The target is a MORN repeat protein from Pseudomonadota.

Target sequence: MIRAFQKFHRDGTIWARGQTIDDVPTGYWEWFRKDGTKLRTGYFLDGVQVGDWTTYDREGAVYKVTTMKPGGAQSPPPLIRTSPTGRSLSSGS

Starting nanobody, numbered sequentially along the chain: EVQLVESGGRLVRTGGSLRLSCAASGFTIIDYIMGWFRQAPGKEREVVAAIVWGSGGAWHADFVKGRFTISRDNAKNTVYLQMNSLKPEDTAVYYCAALISRSSNEEDWRVYWGQGTQVTVSS

A model of the two together, with the target as the first chain:
């Protein structure tokens, strides 16, 4: 099941959006701060962080680009997983 | 129609080498992200390696580092996995995957999978 996915900060502003396939993050994803500015973008292949991951400053300029290496045993960014086997870790705000 | 066809899996002895191929059709591999995954019986599918669009930054899972290498031949529209120093724990079905955007606004991403090719490493 391919689905557009969104989640919101407690105040109702967008926190994250992207796509899932069978509840697994897939393709292009965007994260936003509470002030509505874009925080980060990146790509998933079957739930694995791949490609360039870009962090933006509050003025919208590129602050940092990281090419992700999932084999480094890194947790994915805080994303909503609804899979029966997964648990969310608490995110640092 | 997007298709991925893996080939090259077979029985090899511990310490042996093998190259897997993934012939792609219906899209141009240089434009997207390609990956190799594997699944052993009773285990979850796991990523082995990936190669990204453009000039092709590649990465490999830590458990295959120094032994496996992902590469591509853009003229043949084919992705490879060179597997060296094979161990029995490398026994699995290996799958090629493609991450493709089907819309210009990047709101319709799909993952396409090949049928898989069996690799068996005997002791």
């Amino acid at each position: 099941m391919i689905r557009a996915f969104q989640k919101f900060h407690r105040d109702g502003t967008i926190w994250a959006r992207g796509q899932t396939i069978d509840d697994v993050p897939t393709g292009y994803w965007e994260w936003f701060r509470k002030d509505g500015t874009k925080l980060r973008t990146g790509y998933f292949l079957d739930g694995v962080q791949v490609g360039d991951w870009t962090t933006y400053d509050r003025e919208g300029a590129v602050y940092k680009v990281t090419t992700m290496k999932p084999g480094g045993a890194q947790s994915p960014p805080p994303l909503i997983r609804t899979s029966p086997t997964g648990r969310s870790l608490s995110s640092g705000s | 129609e997007v298709q991925l066809v893996e080939s090259g899996g077979r029985l090899v002895r511990t310490g042996g080498s093998l190259r897997l191929s993934c012939a792609a059709s219906g899209f141009t591999i240089i434009d997207y992200i390609m990956g190799w995954f594997r699944q052993a019986p009773g285990k979850e599918r796991e990523v082995v390696a990936a190669i990204v669009w453009g000039s092709g930054g590649a990465w490999h899972a830590d458990f295959v580092k120094g032994r496996f290498t992902i590469s591509r031949d853009n003229a043949k529209n084919t992705v490879y996995l060179q597997m060296n120093s094979l161990k029995p724990e490398d026994t699995a079905v290996y799958y090629c995957a493609a991450l493709i955007s089907r819309s210009s606004n990047e709101e319709d991403w799909r993952v396409y999978w090949g049928q898989g090719t069996q690799v068996t490493v005997s002791s």

All structures and outcomes here are computed predictions, untested by experiment.

## Design 1

The first mutations are V52I+E106R+E107Q+V111Y, one in CDR2 and three in CDR3. The starting nanobody has no reliable placement on the target, so the old residues have no assignable contacts.

The modelled interface improves greatly, and all four mutations are carried forward. Ile52 rests on target Val50 and Gly51, while Arg106 lies against target Tyr28 and hydrogen-bonds to Tyr43. Tyr111 covers target Ile21, Thr26 and Leu45 and hydrogen-bonds to the backbone of Asp46. Gln107 makes only glancing contact. Nonpolar packing combined with directional hydrogen bonds probably settles the binder, though no single mutation can be credited.

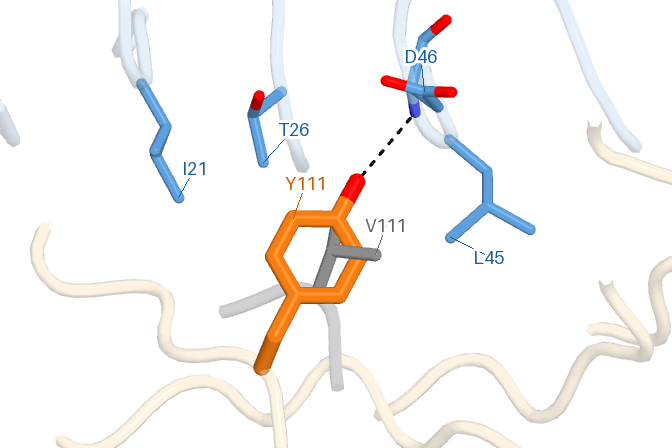
V111Y beside target Ile21, Thr26, Leu45 and Asp46, with the old side chain gray, the new one orange and the target residues blue. Dashes in these pictures mark polar contacts in a single prediction; a bond that most other predictions lack is treated as absent in the text.

## Design 2

Y111E puts a carboxylate in place of the ring covering target Ile21, Thr26 and Leu45. The modelled interface is essentially unchanged, and Tyr111 stays.

Glu111 keeps that packing and the bond to the target's Asp46 backbone. A new hydrogen bond to target Thr26 may offset repulsion from the nearby Asp46 side chain, although contacts also shift elsewhere.

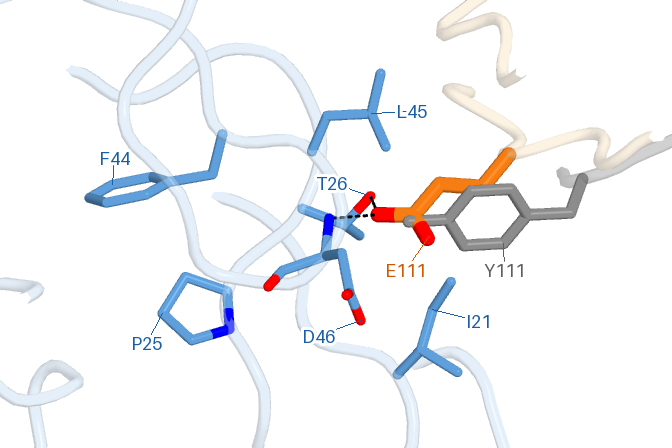
Y111E with target Ile21, Thr26, Leu45 and Asp46.

## Design 3

I52Y+L99P+W109V+R110I changes four contacting residues. Ile52 touches target Val50 and Gly51, Leu99 meets target Thr26 and Leu45, and Arg110 meets target Ile2. Trp109 spans target Gln19, Gly27, Tyr28 and Tyr43.

The modelled interface deteriorates. The binder adopts a different pose, with Pro99 and Val109 on target Ile21 and Tyr52 on much of the tryptophan's former patch. The smaller CDR3 side chains may be unable to hold the earlier arrangement.

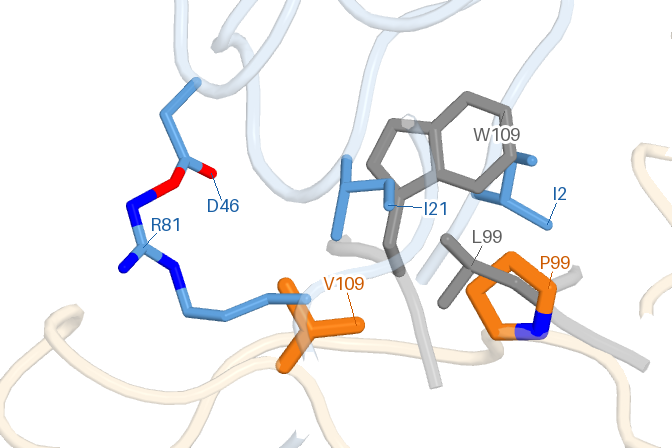
W109V+L99P with target Ile2, Ile21, Asp46 and Arg81, the old binder laid onto the new pose.

## Design 4

R106I replaces the arginine that lies on target Tyr28 and hydrogen-bonds to target Tyr43. With this one change, the modelled interface deteriorates.

Ile106 still touches target Tyr28, but its side chain cannot form hydrogen bonds. Packing alone therefore seems a poor substitute for arginine's long reach and polar tip.

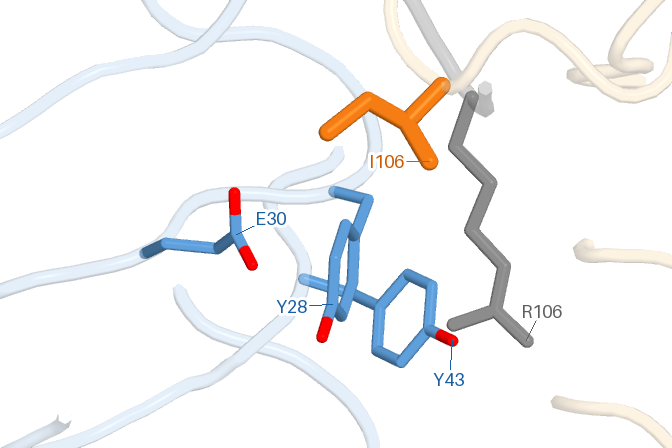
R106I with target Tyr28, Glu30 and Tyr43.

## Design 5

Next comes D31W+W59A+L99Y+Y111I. Asp31 has no consistent contact at this stage, Trp59 rests on target Val48 and Val50, and Leu99 and Tyr111 share target Thr26 and Leu45.

The modelled interface deteriorates sharply, leaving no reliable placement. Removing two aromatic contacts is a plausible cause, but the bulk added at binder positions 31 and 99 could also contribute.

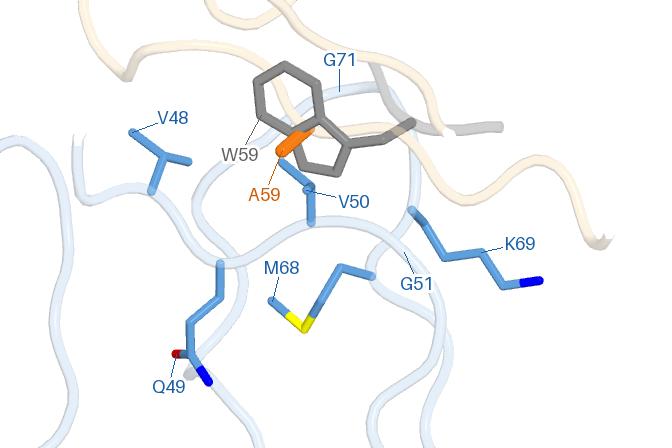
W59A with target Val48, Val50 and Met68.

## Design 6

G57S+R106E+R110Q+Y111V alters a glycine without steady contacts and three CDR3 residues. Arg106 engages target Tyr28 and Tyr43, Arg110 touches target Ile2, and Tyr111 covers the patch around target Leu45.

The result is a severe deterioration of the modelled interface, with no dependable pose. Disturbing three contacts while making the loop more negative may be responsible.

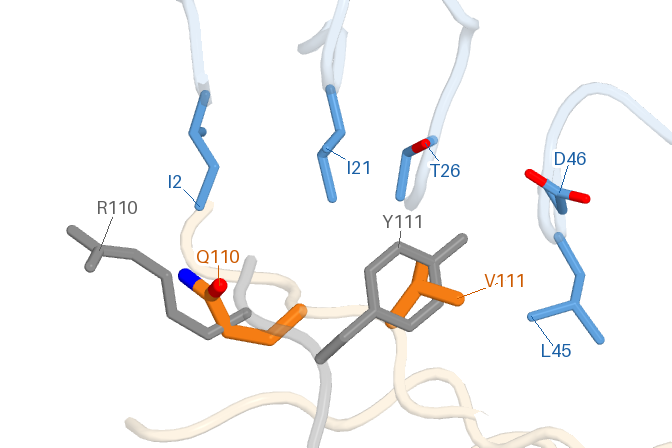
Y111V+R110Q with target Ile2, Ile21, Thr26, Leu45 and Asp46.

## Design 7

G57S now appears alone, at a CDR2 position with no steady target contact. The modelled interface improves, making this the best design so far.

Ser57 fits against target Gly51 and Asp52 and hydrogen-bonds to both the backbone and side chain of that aspartate. Elsewhere, Arg106 gains a bond to target Tyr28, and Ile52 leaves target Val50. The small hydroxyl side chain probably supplies an extra anchor, which suggests that the CDR3 mutations caused the loss in design 6.

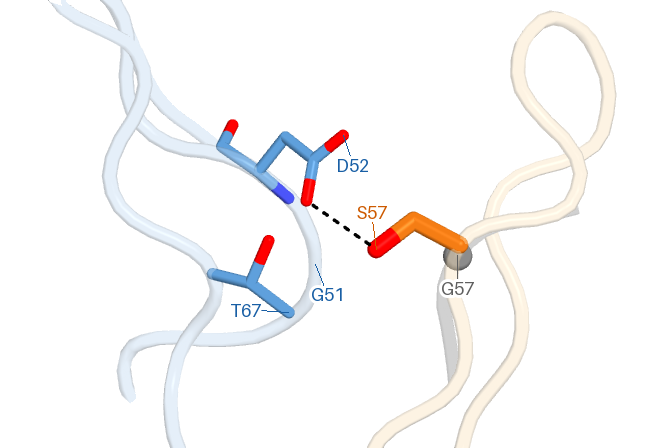
G57S with target Gly51, Asp52 and Thr67.

## Design 8

In A58Y+R106F+D108Y+W109H, Ala58 has no steady contact and Asp108 only grazes target Gln19. Arg106 and Trp109 both engage target Tyr28 and Tyr43.

Here the modelled interface deteriorates greatly. Phe106 touches target Tyr28 without hydrogen bonds, His109 keeps only target Gln19, and the two new tyrosines add little. The likely cost is reduced contact with the target's tyrosine pair.

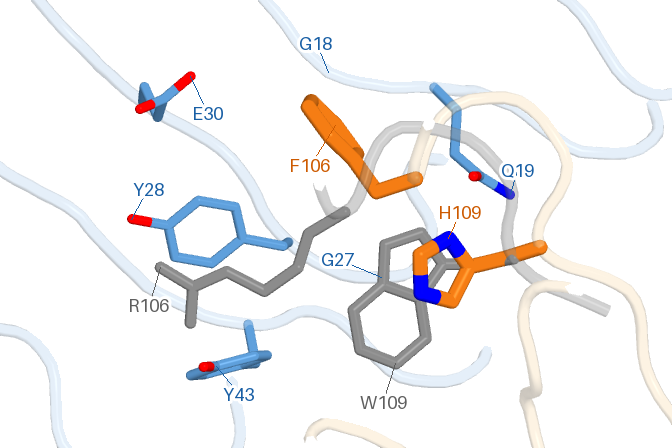
W109H+R106F with target Gln19, Gly27, Tyr28 and Tyr43.

## Design 9

I29S+N105T+R106G+R110Q changes two noncontacting residues, along with Arg106 on the target's tyrosine pair and Arg110 on target Ile2.

The modelled interface deteriorates. Ser29, Thr105 and Gly106 make no lasting contact, and Gln110 only brushes target Ile2. Losing the Arg106 hydrogen bonds fits the result of design 4, although that effect is not isolated here.

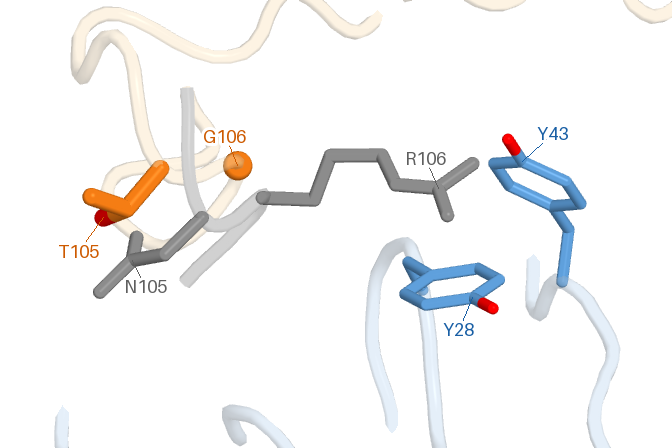
R106G+N105T with target Tyr28 and Tyr43.

## Design 10

Y32Q+A58T+W109L+R110Q again includes two residues without steady contacts. Of the others, Trp109 spans target Gln19, Gly27, Tyr28 and Tyr43, and Arg110 meets target Ile2.

A large deterioration of the modelled interface follows. Leu109 keeps a backbone hydrogen bond to target Gln19 but packs only against Gly27. Binder Asp31, which bonds to target Tyr43 in the best design so far, loses that contact. Poorer coverage of the target's tyrosines probably contributes.

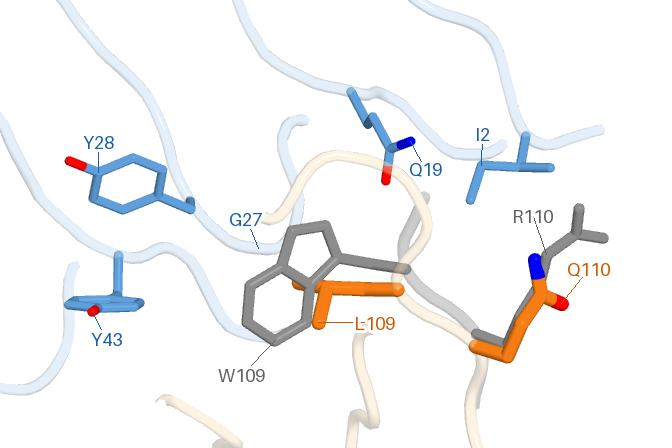
W109L+R110Q with target Ile2, Gln19, Gly27, Tyr28 and Tyr43.

## Design 11

I29S+G54S+A58T+S104Y spreads across all three CDRs, at positions with no steady target contact. The modelled interface improves, and all four mutations are carried forward.

Ser54 just reaches target Tyr43 and Thr58 grazes target Gly51, while Ser29 and Tyr104 remain unengaged. Ile33 loses its packing against target Leu45, as does Ser57 against target Gly51. These contacts do not explain the gain.

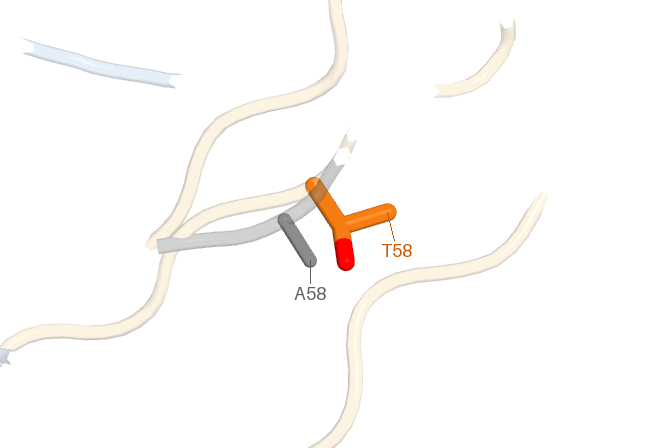
A58T, with no target residue close enough to be drawn.

## Design 12

D31E+A50G+W109P+R110N affects Asp31 on target Tyr43, Ala50 on target Val50, Trp109 on the patch around target Gly27, and Arg110 on target Ile2.

The modelled interface deteriorates drastically, and the binder cannot be placed with confidence. Proline lacks both tryptophan's broad face and a backbone NH, making W109P a reasonable suspect among the four.

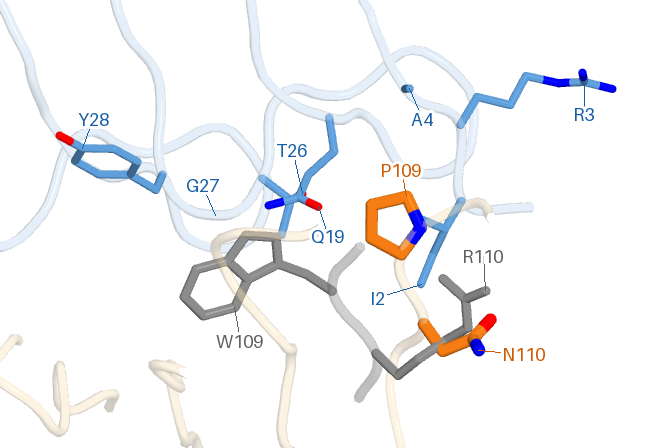
W109P+R110N with target Ile2, Gln19, Gly27 and Tyr28.

## Design 13

Y111V restores the starting residue where tyrosine covers target Ile21, Thr26 and Leu45 and bonds to the Asp46 backbone. On this reversion, the modelled interface deteriorates.

Val111 reaches only target Ile21. Since glutamate is tolerated in design 2, the position appears to need length and a suitable hydrogen-bonding group more than an aromatic ring.

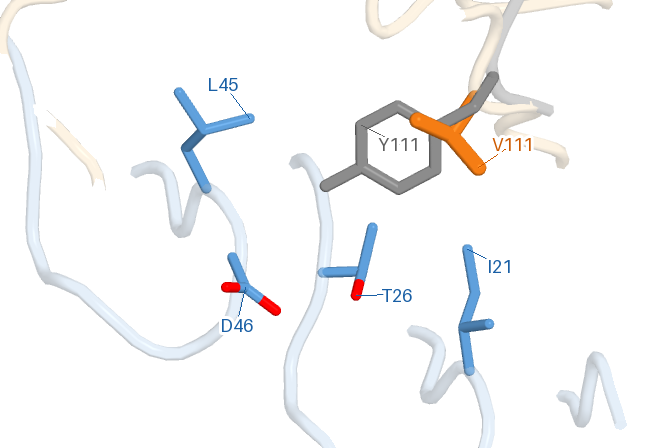
Y111V with target Ile21, Thr26, Leu45 and Asp46.

## Design 14

D31I+S54D+R106L+W109L changes four residues around target Tyr43. Binder Asp31 and Arg106 hydrogen-bond to it, Trp109 lies against it, and Ser54 skims it.

The modelled interface deteriorates steeply, and no trustworthy pose remains. Isoleucine and leucine probably cannot replace the polar bonds and flat ring that surround this tyrosine.

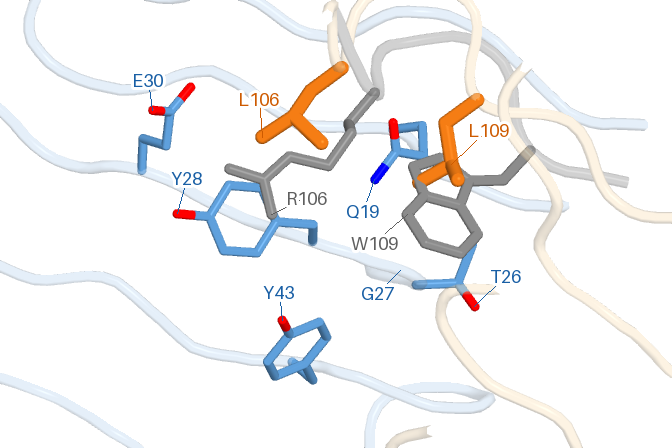
W109L+R106L with target Gln19, Gly27, Tyr28 and Tyr43.

## Design 15

D31I+R106E+Q107E+Y111V combines a CDR1 mutation with three reversions. Asp31 and Arg106 bond to target Tyr43, Gln107 brushes target Arg17 and Gln19, and Tyr111 covers the patch around target Leu45.

The deterioration of the modelled interface is large. Like the starting nanobody, this design has no reliable placement, perhaps because two contact patches are disrupted together.

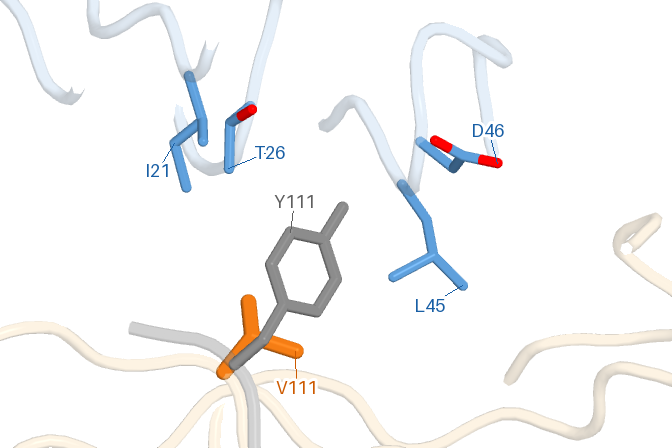
Y111V with target Ile21, Thr26, Leu45 and Asp46, the variant laid onto the earlier design's pose.

## Design 16

In I33V+L99I+Q107L+Y111R, Ile33 starts on target Tyr43 and Gln107 at the edge of the interface. Leu99 and Tyr111 share target Thr26 and Leu45.

The modelled interface deteriorates. Val33 and Ile99 preserve their predecessors' contacts. Arg111 forms salt bridges with target Asp22 and Asp46 but gives up target Thr26, Leu45 and the backbone bond, while Ser57 loses a bond to target Asp52. The new charge pairs apparently fail to repay these losses.

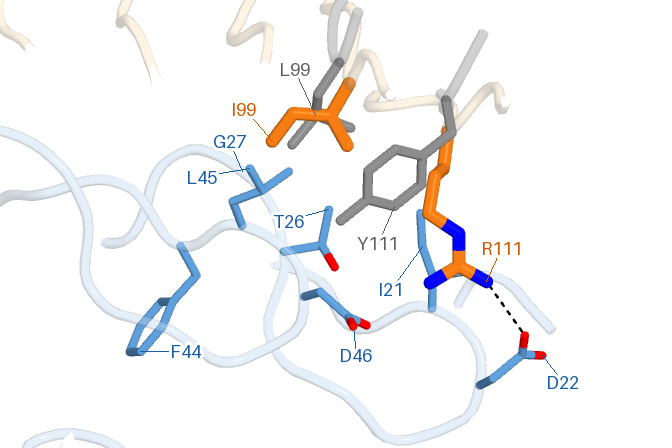
Y111R+L99I with target Ile21, Asp22, Thr26, Leu45 and Asp46.

## Design 17

W109L alone replaces the ring system spanning target Gln19, Gly27, Tyr28 and Tyr43. The modelled interface deteriorates greatly.

Leu109 touches target Ile2, Gln19 and Thr26, missing both tyrosines and losing its backbone hydrogen bond. Asp31 and Arg106 each lose an interaction with target Tyr43 as well. Tryptophan thus seems to support neighboring contacts in addition to making its own.

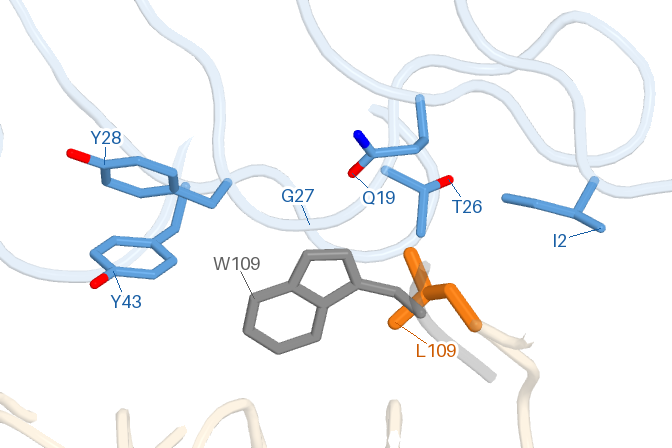
W109L with target Ile2, Gln19, Thr26, Gly27, Tyr28 and Tyr43.

## Design 18

W109Y places a different aromatic residue on the same target patch of Gln19, Gly27, Tyr28 and Tyr43. The modelled interface deteriorates, though less than with leucine.

Tyr109 keeps the backbone bond and most of the packing but misses target Tyr43. A single ring appears to do only part of the work of tryptophan's fused pair.

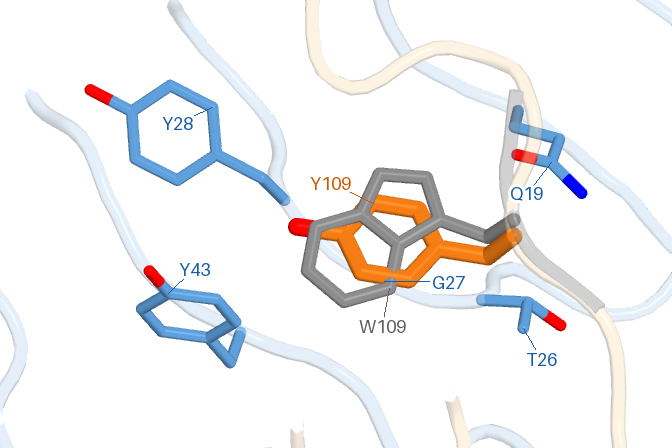
W109Y with target Gln19, Gly27, Tyr28 and Tyr43.

## Design 19

D31T+S54N+S57A+D108L replaces Asp31 and Ser57, which hydrogen-bond to target Tyr43 and Asp52 respectively. Binder Ser54 and Asp108 make only marginal contacts.

The modelled interface deteriorates sharply. Thr31 and Ala57 still touch their partners but form no hydrogen bonds to them. Those losses probably outweigh a new backbone bond from Leu108 to target Gln19.

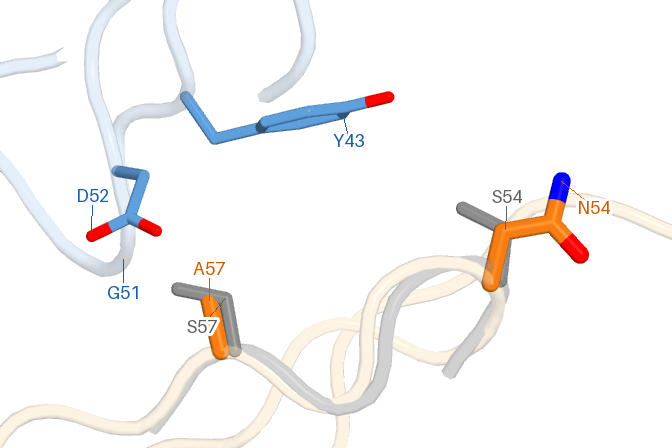
S57A+S54N with target Tyr43, Gly51 and Asp52.

## What the target wants

The best design overall is design 11, which carries I29S+V52I+G54S+G57S+A58T+S104Y+E106R+E107Q+V111Y. Its modelled interface is greatly improved over the start and is predicted with moderate confidence.

Final sequence: EVQLVESGGRLVRTGGSLRLSCAASGFTSIDYIMGWFRQAPGKEREVVAAIIWSSGSTWHADFVKGRFTISRDNAKNTVYLQMNSLKPEDTAVYYCAALISRSYNRQDWRYYWGQGTQVTVSS

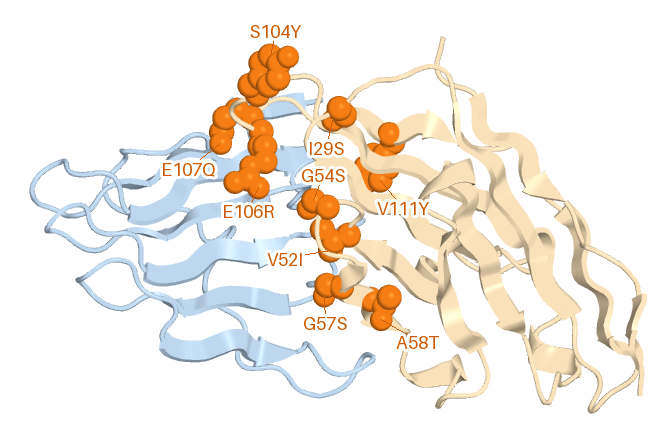
The whole final complex, with the target pale blue, the binder pale orange and the side chains that differ from the start as orange spheres.

The predictions favor a binder that surrounds target Tyr28 and Tyr43 with both packing and hydrogen bonds. Single mutations support a broad aromatic residue at binder position 109, with tryptophan the best tried, and a long hydrogen-bond donor such as arginine at 106. Binder Asp31, Ile33 and Ile52 complete this cluster, though none is tested alone.

Two further anchors are favored. Binder position 111 suits a side chain that covers target Ile21, Thr26 and Leu45 and bonds to the Asp46 backbone, as tyrosine and glutamate both do. Binder position 57 suits a small hydroxyl group that bonds to target Asp52. Additional packing, with less direct evidence of its value, comes from binder Phe37 and Leu99 on target Leu45, Arg110 on target Ile2, and Trp59 on target Val48, Val50, Met68 and Pro70.

The predictions disfavor shrinking Trp109, shortening Tyr111 to valine, and exchanging hydrogen-bonding side chains for purely nonpolar ones. They also suggest caution in trading close packing for salt bridges.